# Shaping a minibinder for a folate pathway enzyme

The target was 2-amino-4-hydroxy-6-hydroxymethyldihydropteridine pyrophosphokinase, an enzyme of folate synthesis, here from Planctomycetota. The binder's site lay mostly on loops, beside the start of an arginine-bearing helix.

Target sequence: MLETVYIALGANLGNRERNLRNAYEYMSASEDIHTLKISRFYETAPLGGPLQPMFLNAALELQTSLTPHQLLEKLQHIELRMGRIRKEKWGPRTIDIDILLFGDRIVEDDQLKIPHPLMHERIFVLEPLVEIAPDMVHPVLKKTILQIYQEFKTFNQ

Starting minibinder, 67 residues: NREALEEALEDFLESLKQFISFAAQFRAKAKNPESGGVTEEEKENYRLYLQQLIEDFEAFLDALAQQ

Predicted complex (target, then binder):
Amino acid sequence: MLETVYIALGANLGNRERNLRNAYEYMSASEDIHTLKISRFYETAPLGGPLQPMFLNAALELQTSLTPHQLLEKLQHIELRMGRIRKEKWGPRTIDIDILLFGDRIVEDDQLKIPHPLMHERIFVLEPLVEIAPDMVHPVLKKTILQIYQEFKTFNQ
Amino acid sequence: NREALEEALEDFLESLKQFISFAAQFRAKAKNPESGGVTEEEKENYRLYLQQLIEDFEAFLDALAQQ
């Protein structure tokens, strides 16, 4: 059975735009993943923490028959491959891929938390996600992505 | 070919832009006595961004030589 899944993409090393497109291409090439829609790429400043360069972020809508853990393994393989392609050694990650929503499922174990526990607090997630899925309902908060985005904007200015 | 050269140039220019911005912030933090200085993680990030820039520059030079 195909379920709709939402993914966050981020890149801040090398050609960030190419890295986001390459991650999309690797997912599209998988027989078990059907990519449907990708947002524009948004440039965001890092929010606190150590010094690090500007990110490009995007959101992706896909469909898959994989379980949440099977999808996680496949996405982690893509991240590793994109890092290894550049160096063939343990090296920096050129891409971050996170599962945000997997249908209306709620998963909470040591490896995987769905919905992503911080998605409702991160503008670099909400902004691209609202572009492609404003009417999607967060299964825990019981609000649409648009409602969450609007509340975030009101609370934080 | 021409497409490969254009792509390599784009990669190099993007890495250069990222490195210049990061290096400026790194220097400012290192010079600010109230910042506590740069962390070991930030030094490693500096190295990684410099390494990426060098790789993209070399790829550009290789592409240029094939014209």

Every structure and outcome here came from computation, and nothing was measured.

Two binder helices formed the starting interface. On the first, acidic residues faced target N15, R16 and R18, while F22 lay against target L51, Q52 and P53. The second helix met that same loop, along with target N12, L13, G14 and P92. Each trial changed the incumbent, meaning the best design so far, and was compared with it.

## Around the target's P50–P53 loop

Trial 1 combined E41→Q and E55→K, and the modelled interaction stayed about as strong. On the binder's second helix, Q41 kept the glutamate's contact with target P50 and added target E88. Position 55 had no consistent partner with either charge. Elsewhere, binder E7 lost a backbone hydrogen bond to target R18, and binder D11 stopped resting against target N15. Neither change was kept.

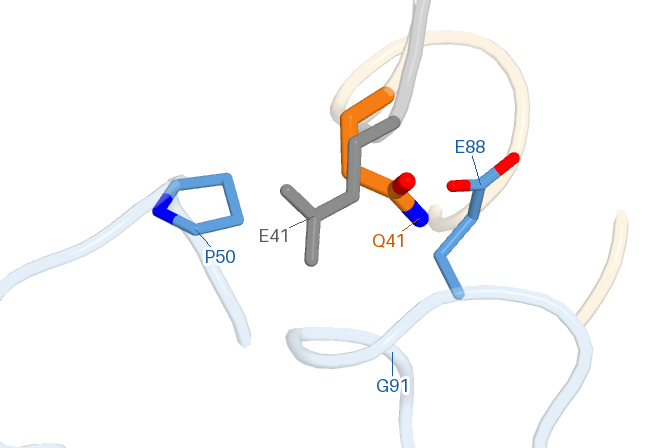
Binder E41→Q, with the old side chain in gray, the new one in orange, and target P50, E88 and G91 in blue. Here and below, any dashes link polar atoms that lie close in one sampled model; the text goes by what most predictions agree on, which may be fewer bonds.

With F22→H and F26→L, trial 2 weakened the modelled interaction. Both sat on the first helix, where F22 had covered target L51, Q52 and P53 and F26 had grazed L51. The variant could not be placed reliably, so its contacts were unknown. A smaller, more polar histidine may have suited the leucine and proline surface less well, though the two changes were not separated.

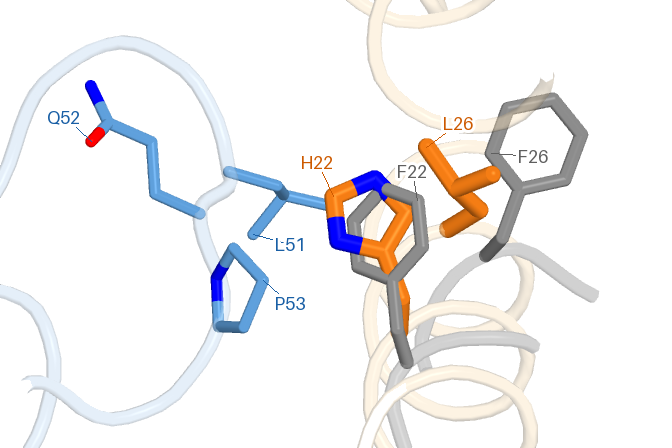
Binder F22→H and F26→L beside target L51, Q52 and P53.

Trial 3 introduced E42→V and E55→W, and the modelled interaction got weaker. Binder E42, on the second helix, had touched target P50 and L51 and hydrogen-bonded to the L51 backbone, while E55 had no regular contact. No dependable pose emerged. A valine side chain cannot form a hydrogen bond, which offered one explanation, but the bulky tryptophan could also have interfered.

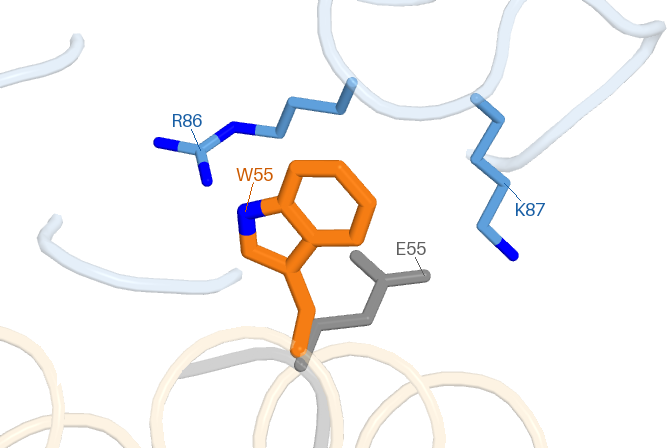
Binder E55→W near target R86 and K87, with the variant laid onto the earlier design's pose.

## The polar face of the first helix

In trial 4, D11→I and E55→G gave a weaker modelled interaction. Binder D11 had made both a hydrogen bond to target N15 and a salt bridge to target R18, and an isoleucine side chain can supply neither. Glycine may also have loosened the second helix. With the variant's placement uncertain, both explanations remained inferences.

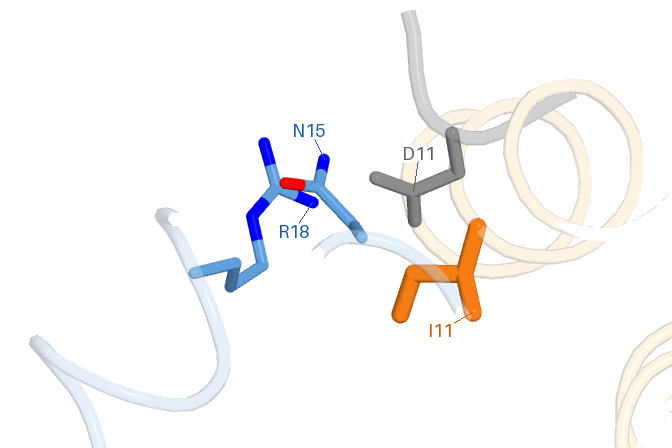
Binder D11→I next to target N15 and R18.

Trial 5 paired Q18→F with E41→D, and the modelled interaction lost strength. Binder Q18 had leaned on target R16 and hydrogen-bonded to the backbone of target M54, while binder E41 had touched target P50. The new contacts could not be established, but phenylalanine plausibly added bulk where a polar amide had been useful. The starting design remained the incumbent.

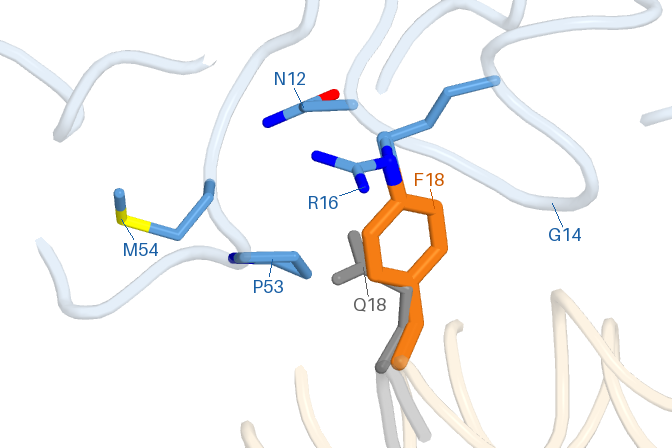
Binder Q18→F among target N12, G14, R16, P53 and M54.

Trial 6 made the changes S21→R and E42→D, which strengthened the modelled interaction. Binder S21 had lacked a steady partner, whereas the long arginine reached target E43 to form a salt bridge, despite lying near the target's positive R16. Binder D42 gave up target P50 but kept both the packing and the backbone hydrogen bond at L51. Binder Y49 lost its bond to the backbone of target N12. Either change could have driven the gain, and both were carried forward.

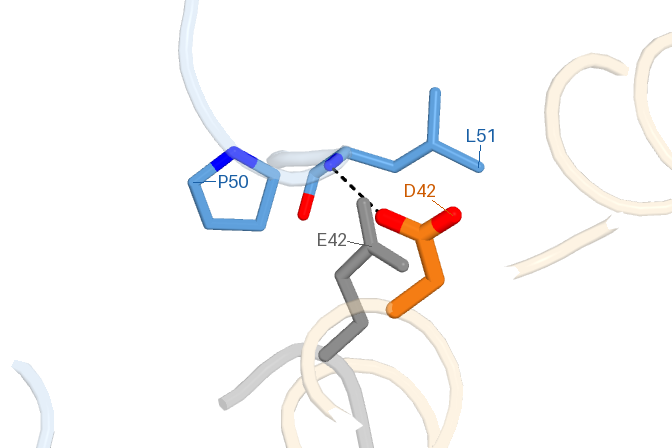
Binder E42→D beside target P50 and L51.

E14→Q and D42→Y, in trial 7, left the modelled interaction far weaker. Binder E14 had rested against target N15 and formed a salt bridge with target R16. Glutamine removed that charge, while tyrosine put a large ring where the short D42 had met the backbone of target L51. Either might have been costly, and there was no trustworthy pose to tell them apart.

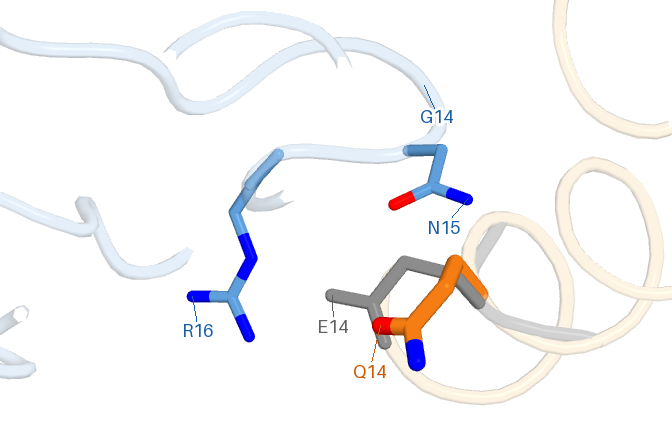
Binder E14→Q near target G14, N15 and R16, with the variant overlaid on the earlier design's pose.

Trial 8 tried E14→N with L48→G, and the modelled interaction weakened sharply. Asparagine offered target N15 and R16 less reach and no charge. On the second helix, glycine removed the side chain that had touched target P92 and may have destabilized the helix. The binder's position was again unresolved, and the trial 6 design stayed the incumbent.

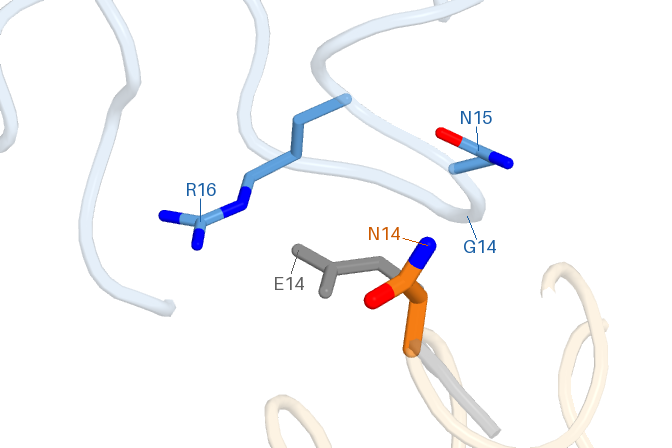
Binder E14→N facing target G14, N15 and R16.

## Across both binder helices

Trial 9 brought Q25→A and L48→V, and the modelled interaction became stronger. Binder Q25 had only brushed target L51, Q52 and M54, and alanine still brushed L51. Binder V48 lay against target P92 as leucine had, retaining a nonpolar contact that glycine could not offer. The contacts did not explain the gain over the incumbent. Both changes were kept.

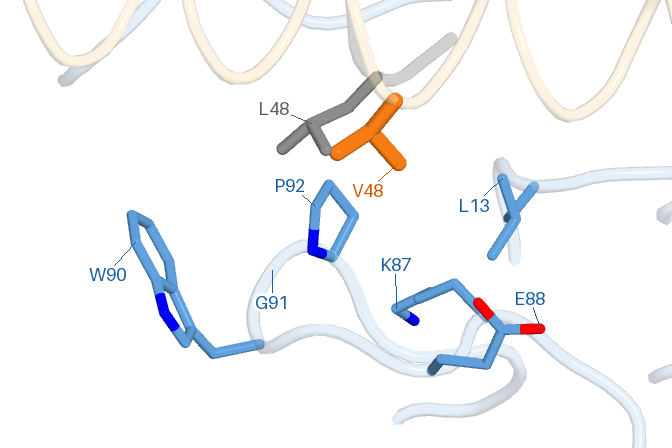
Binder L48→V with nearby target residues, including L13, W90, G91 and P92.

In trial 10, R21→E and D42→E weakened the modelled interaction. Reversing the charge at binder position 21 removed its salt bridge to target E43 and its contact with target M54. Binder E42 regained target P50, but binder Q18 shifted, leaving target R16, P53 and M54 and bonding to the backbone of target G14. Added packing by binder A25 and V48 apparently did not compensate, and the changes were dropped.

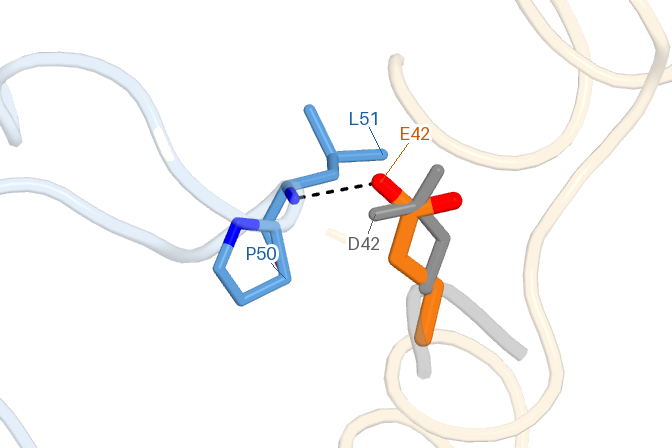
Binder D42→E alongside target P50 and L51.

Trial 11 combined E14→D and R47→K, making the modelled interaction much weaker. Both changes preserved charge. Binder R47 had no regular target contact, so suspicion fell on shortening E14, which had reached target N15 and R16. The variant had no reliable pose to confirm this. All three replacements of E14 had accompanied large losses, though each came with a second change.

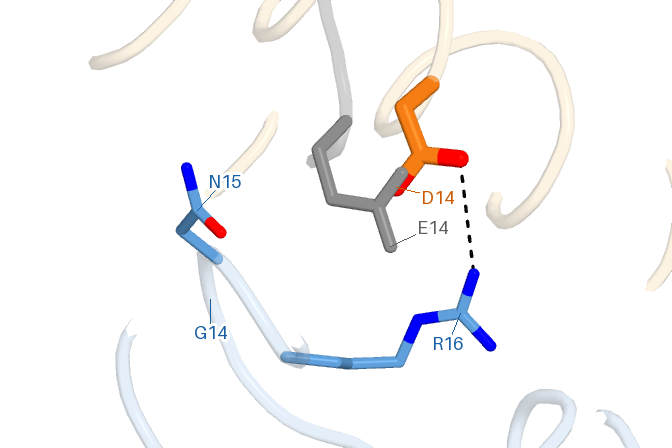
Binder E14→D close to target G14, N15 and R16.

Trial 12, with E7→A and S15→H on the first helix, produced a weaker modelled interaction. Alanine only skimmed target R18, where E7 had made fuller contact, while histidine settled against target G14, which serine had scarcely reached. Binder D56 gained a salt bridge to target R86, but binder E55 approached the similarly charged target E88, and binder Q18 and R21 lost their links to target M54. These costs may have outweighed the additions. The trial 9 design remained the incumbent.

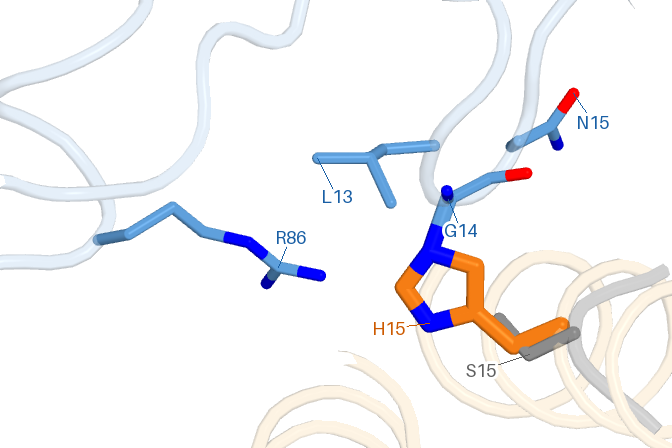
Binder S15→H amid target L13, G14, N15 and R86.

## The surface formed by L13, L51, P53 and P92

Trial 13 introduced A23→S and Y49→V, and the modelled interaction got far stronger. Binder position 23 had no steady target contact before or after. On the second helix, Y49 had hydrogen-bonded to target N12 and spread across N12, L13, P53 and P92, whereas valine touched only P53.

Binder Q18 now met target L13 and bonded to the backbone of target G14, and binder D11 added packing against target R18. Binder E14 lost its salt bridge to target R16, while binder Q18 and the positively charged K17 also left that arginine. Removing the large ring may have let the helices settle more favorably, although a contribution from S23 could not be excluded. Both changes entered the incumbent.

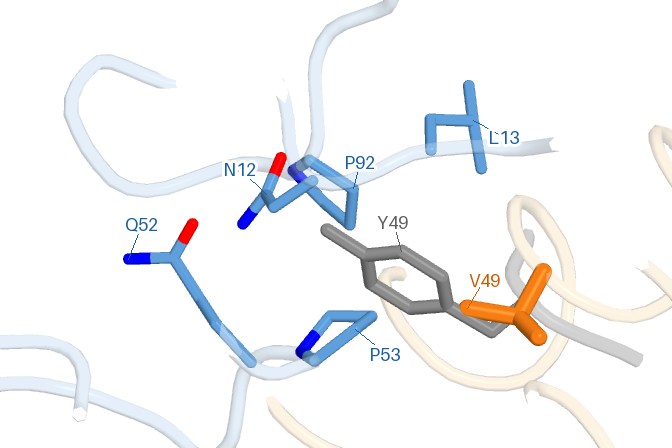
Binder Y49→V surrounded by target N12, L13, Q52, P53 and P92.

R21→E and N45→S, in trial 14, left the strength of the modelled interaction essentially unchanged. Binder position 21 lost its salt bridge to target E43 but also escaped the like charge of target R16, so the effects may have offset each other. Binder S45 kept asparagine's hydrogen bond to the backbone of target L51 while losing target P92. Neither change was kept. The result hinted that D42→E had contributed to the loss in trial 10, though the incumbents differed.

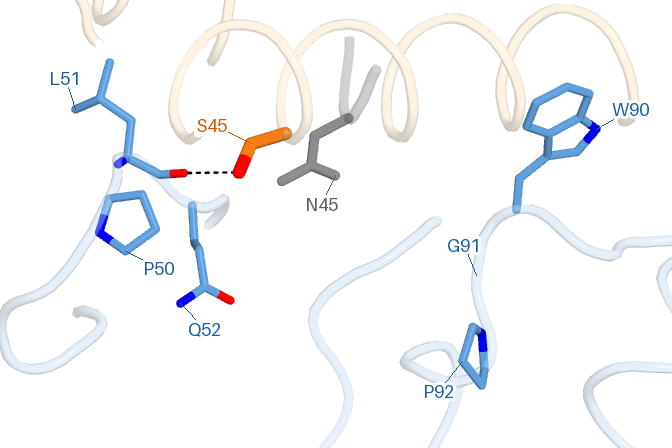
Binder N45→S with target P50, L51, Q52, W90, G91 and P92.

Trial 15 tested E7→P and F26→M, and the modelled interaction held about level. Proline, early in the first helix, retained only a glancing contact with target R18. Methionine lay against target L51 as phenylalanine had, suggesting that this spot did not require an aromatic ring. The incumbent stood.

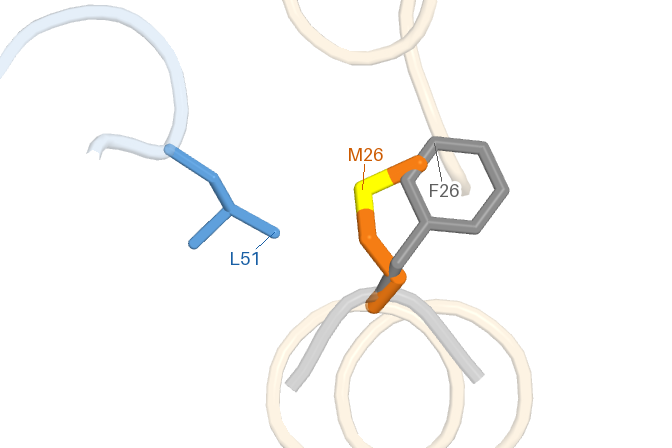
Binder F26→M next to target L51.

Trial 16 paired D42→E with N45→Y, and the modelled interaction became far weaker. Binder E42 kept its contacts with target L51 and added P50. Binder Y45 gave up the L51 backbone bond and the P92 contact, instead bonding to target Q52 and lying against it and P53. Binder E14 regained its salt bridge to target R16, but binder Q18 lost target L13 and P53, and binder D11 lost its packing against target R18. This partly reversed the rearrangement of trial 13, perhaps because the larger side chains prevented a close fit. Neither change was retained.

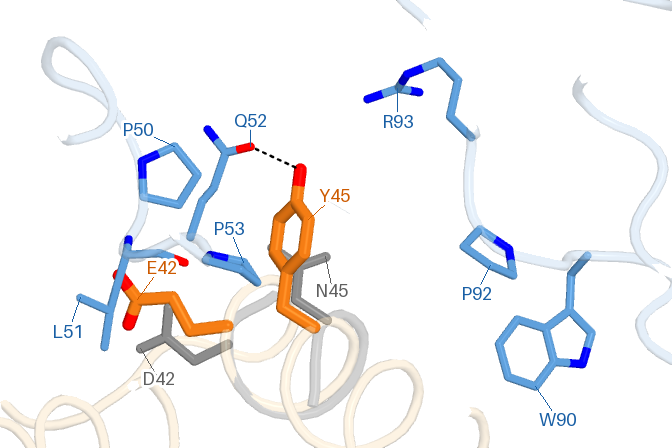
Binder N45→Y and D42→E with target residues including P50, L51, Q52, P53 and P92.

## The whole interface

The best design came from trial 13, with a modelled interaction far stronger than at the start and a confidently predicted interface. It carried S21→R, A23→S, Q25→A, E42→D, L48→V and Y49→V.

Final sequence: NREALEEALEDFLESLKQFIRFSAAFRAKAKNPESGGVTEEDKENYRVVLQQLIEDFEAFLDALAQQ

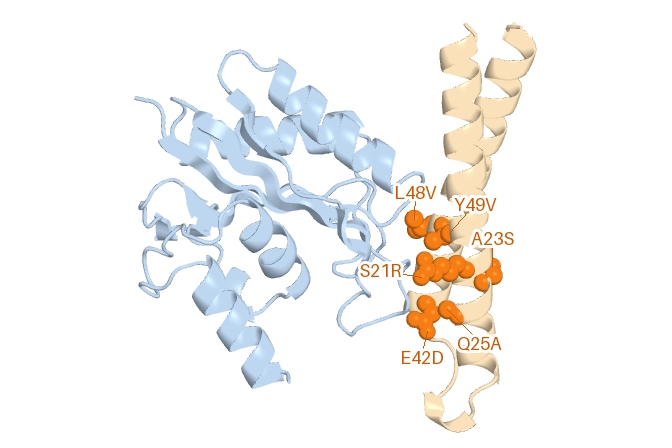
The final complex, with the target in pale blue, the binder in pale orange, and side chains that differ from the start as orange spheres.

On the binder's first helix, the predictions favored acidic E10 and D11 opposite target R18, and glutamate at 14 against target N15, even once its salt bridge was gone. Polar Q18 bonded to the backbone of target N12 and G14, while nonpolar F22 and F26 covered the target's L51 loop. Binder R21 reached target E43, although that bridge appeared dispensable.

On the second helix, the predictions favored compact side chains: small hydrogen-bonding residues at 42 and 45 for the backbone of target L51, and valines at 48 and 49 for target L13, P92 and P53. They argued against bulky rings at binder positions 18, 42, 45 and 49, glycine within the second helix, and replacing D11, E14 or F22. Because every trial changed two residues, each preference for a single position remained an inference.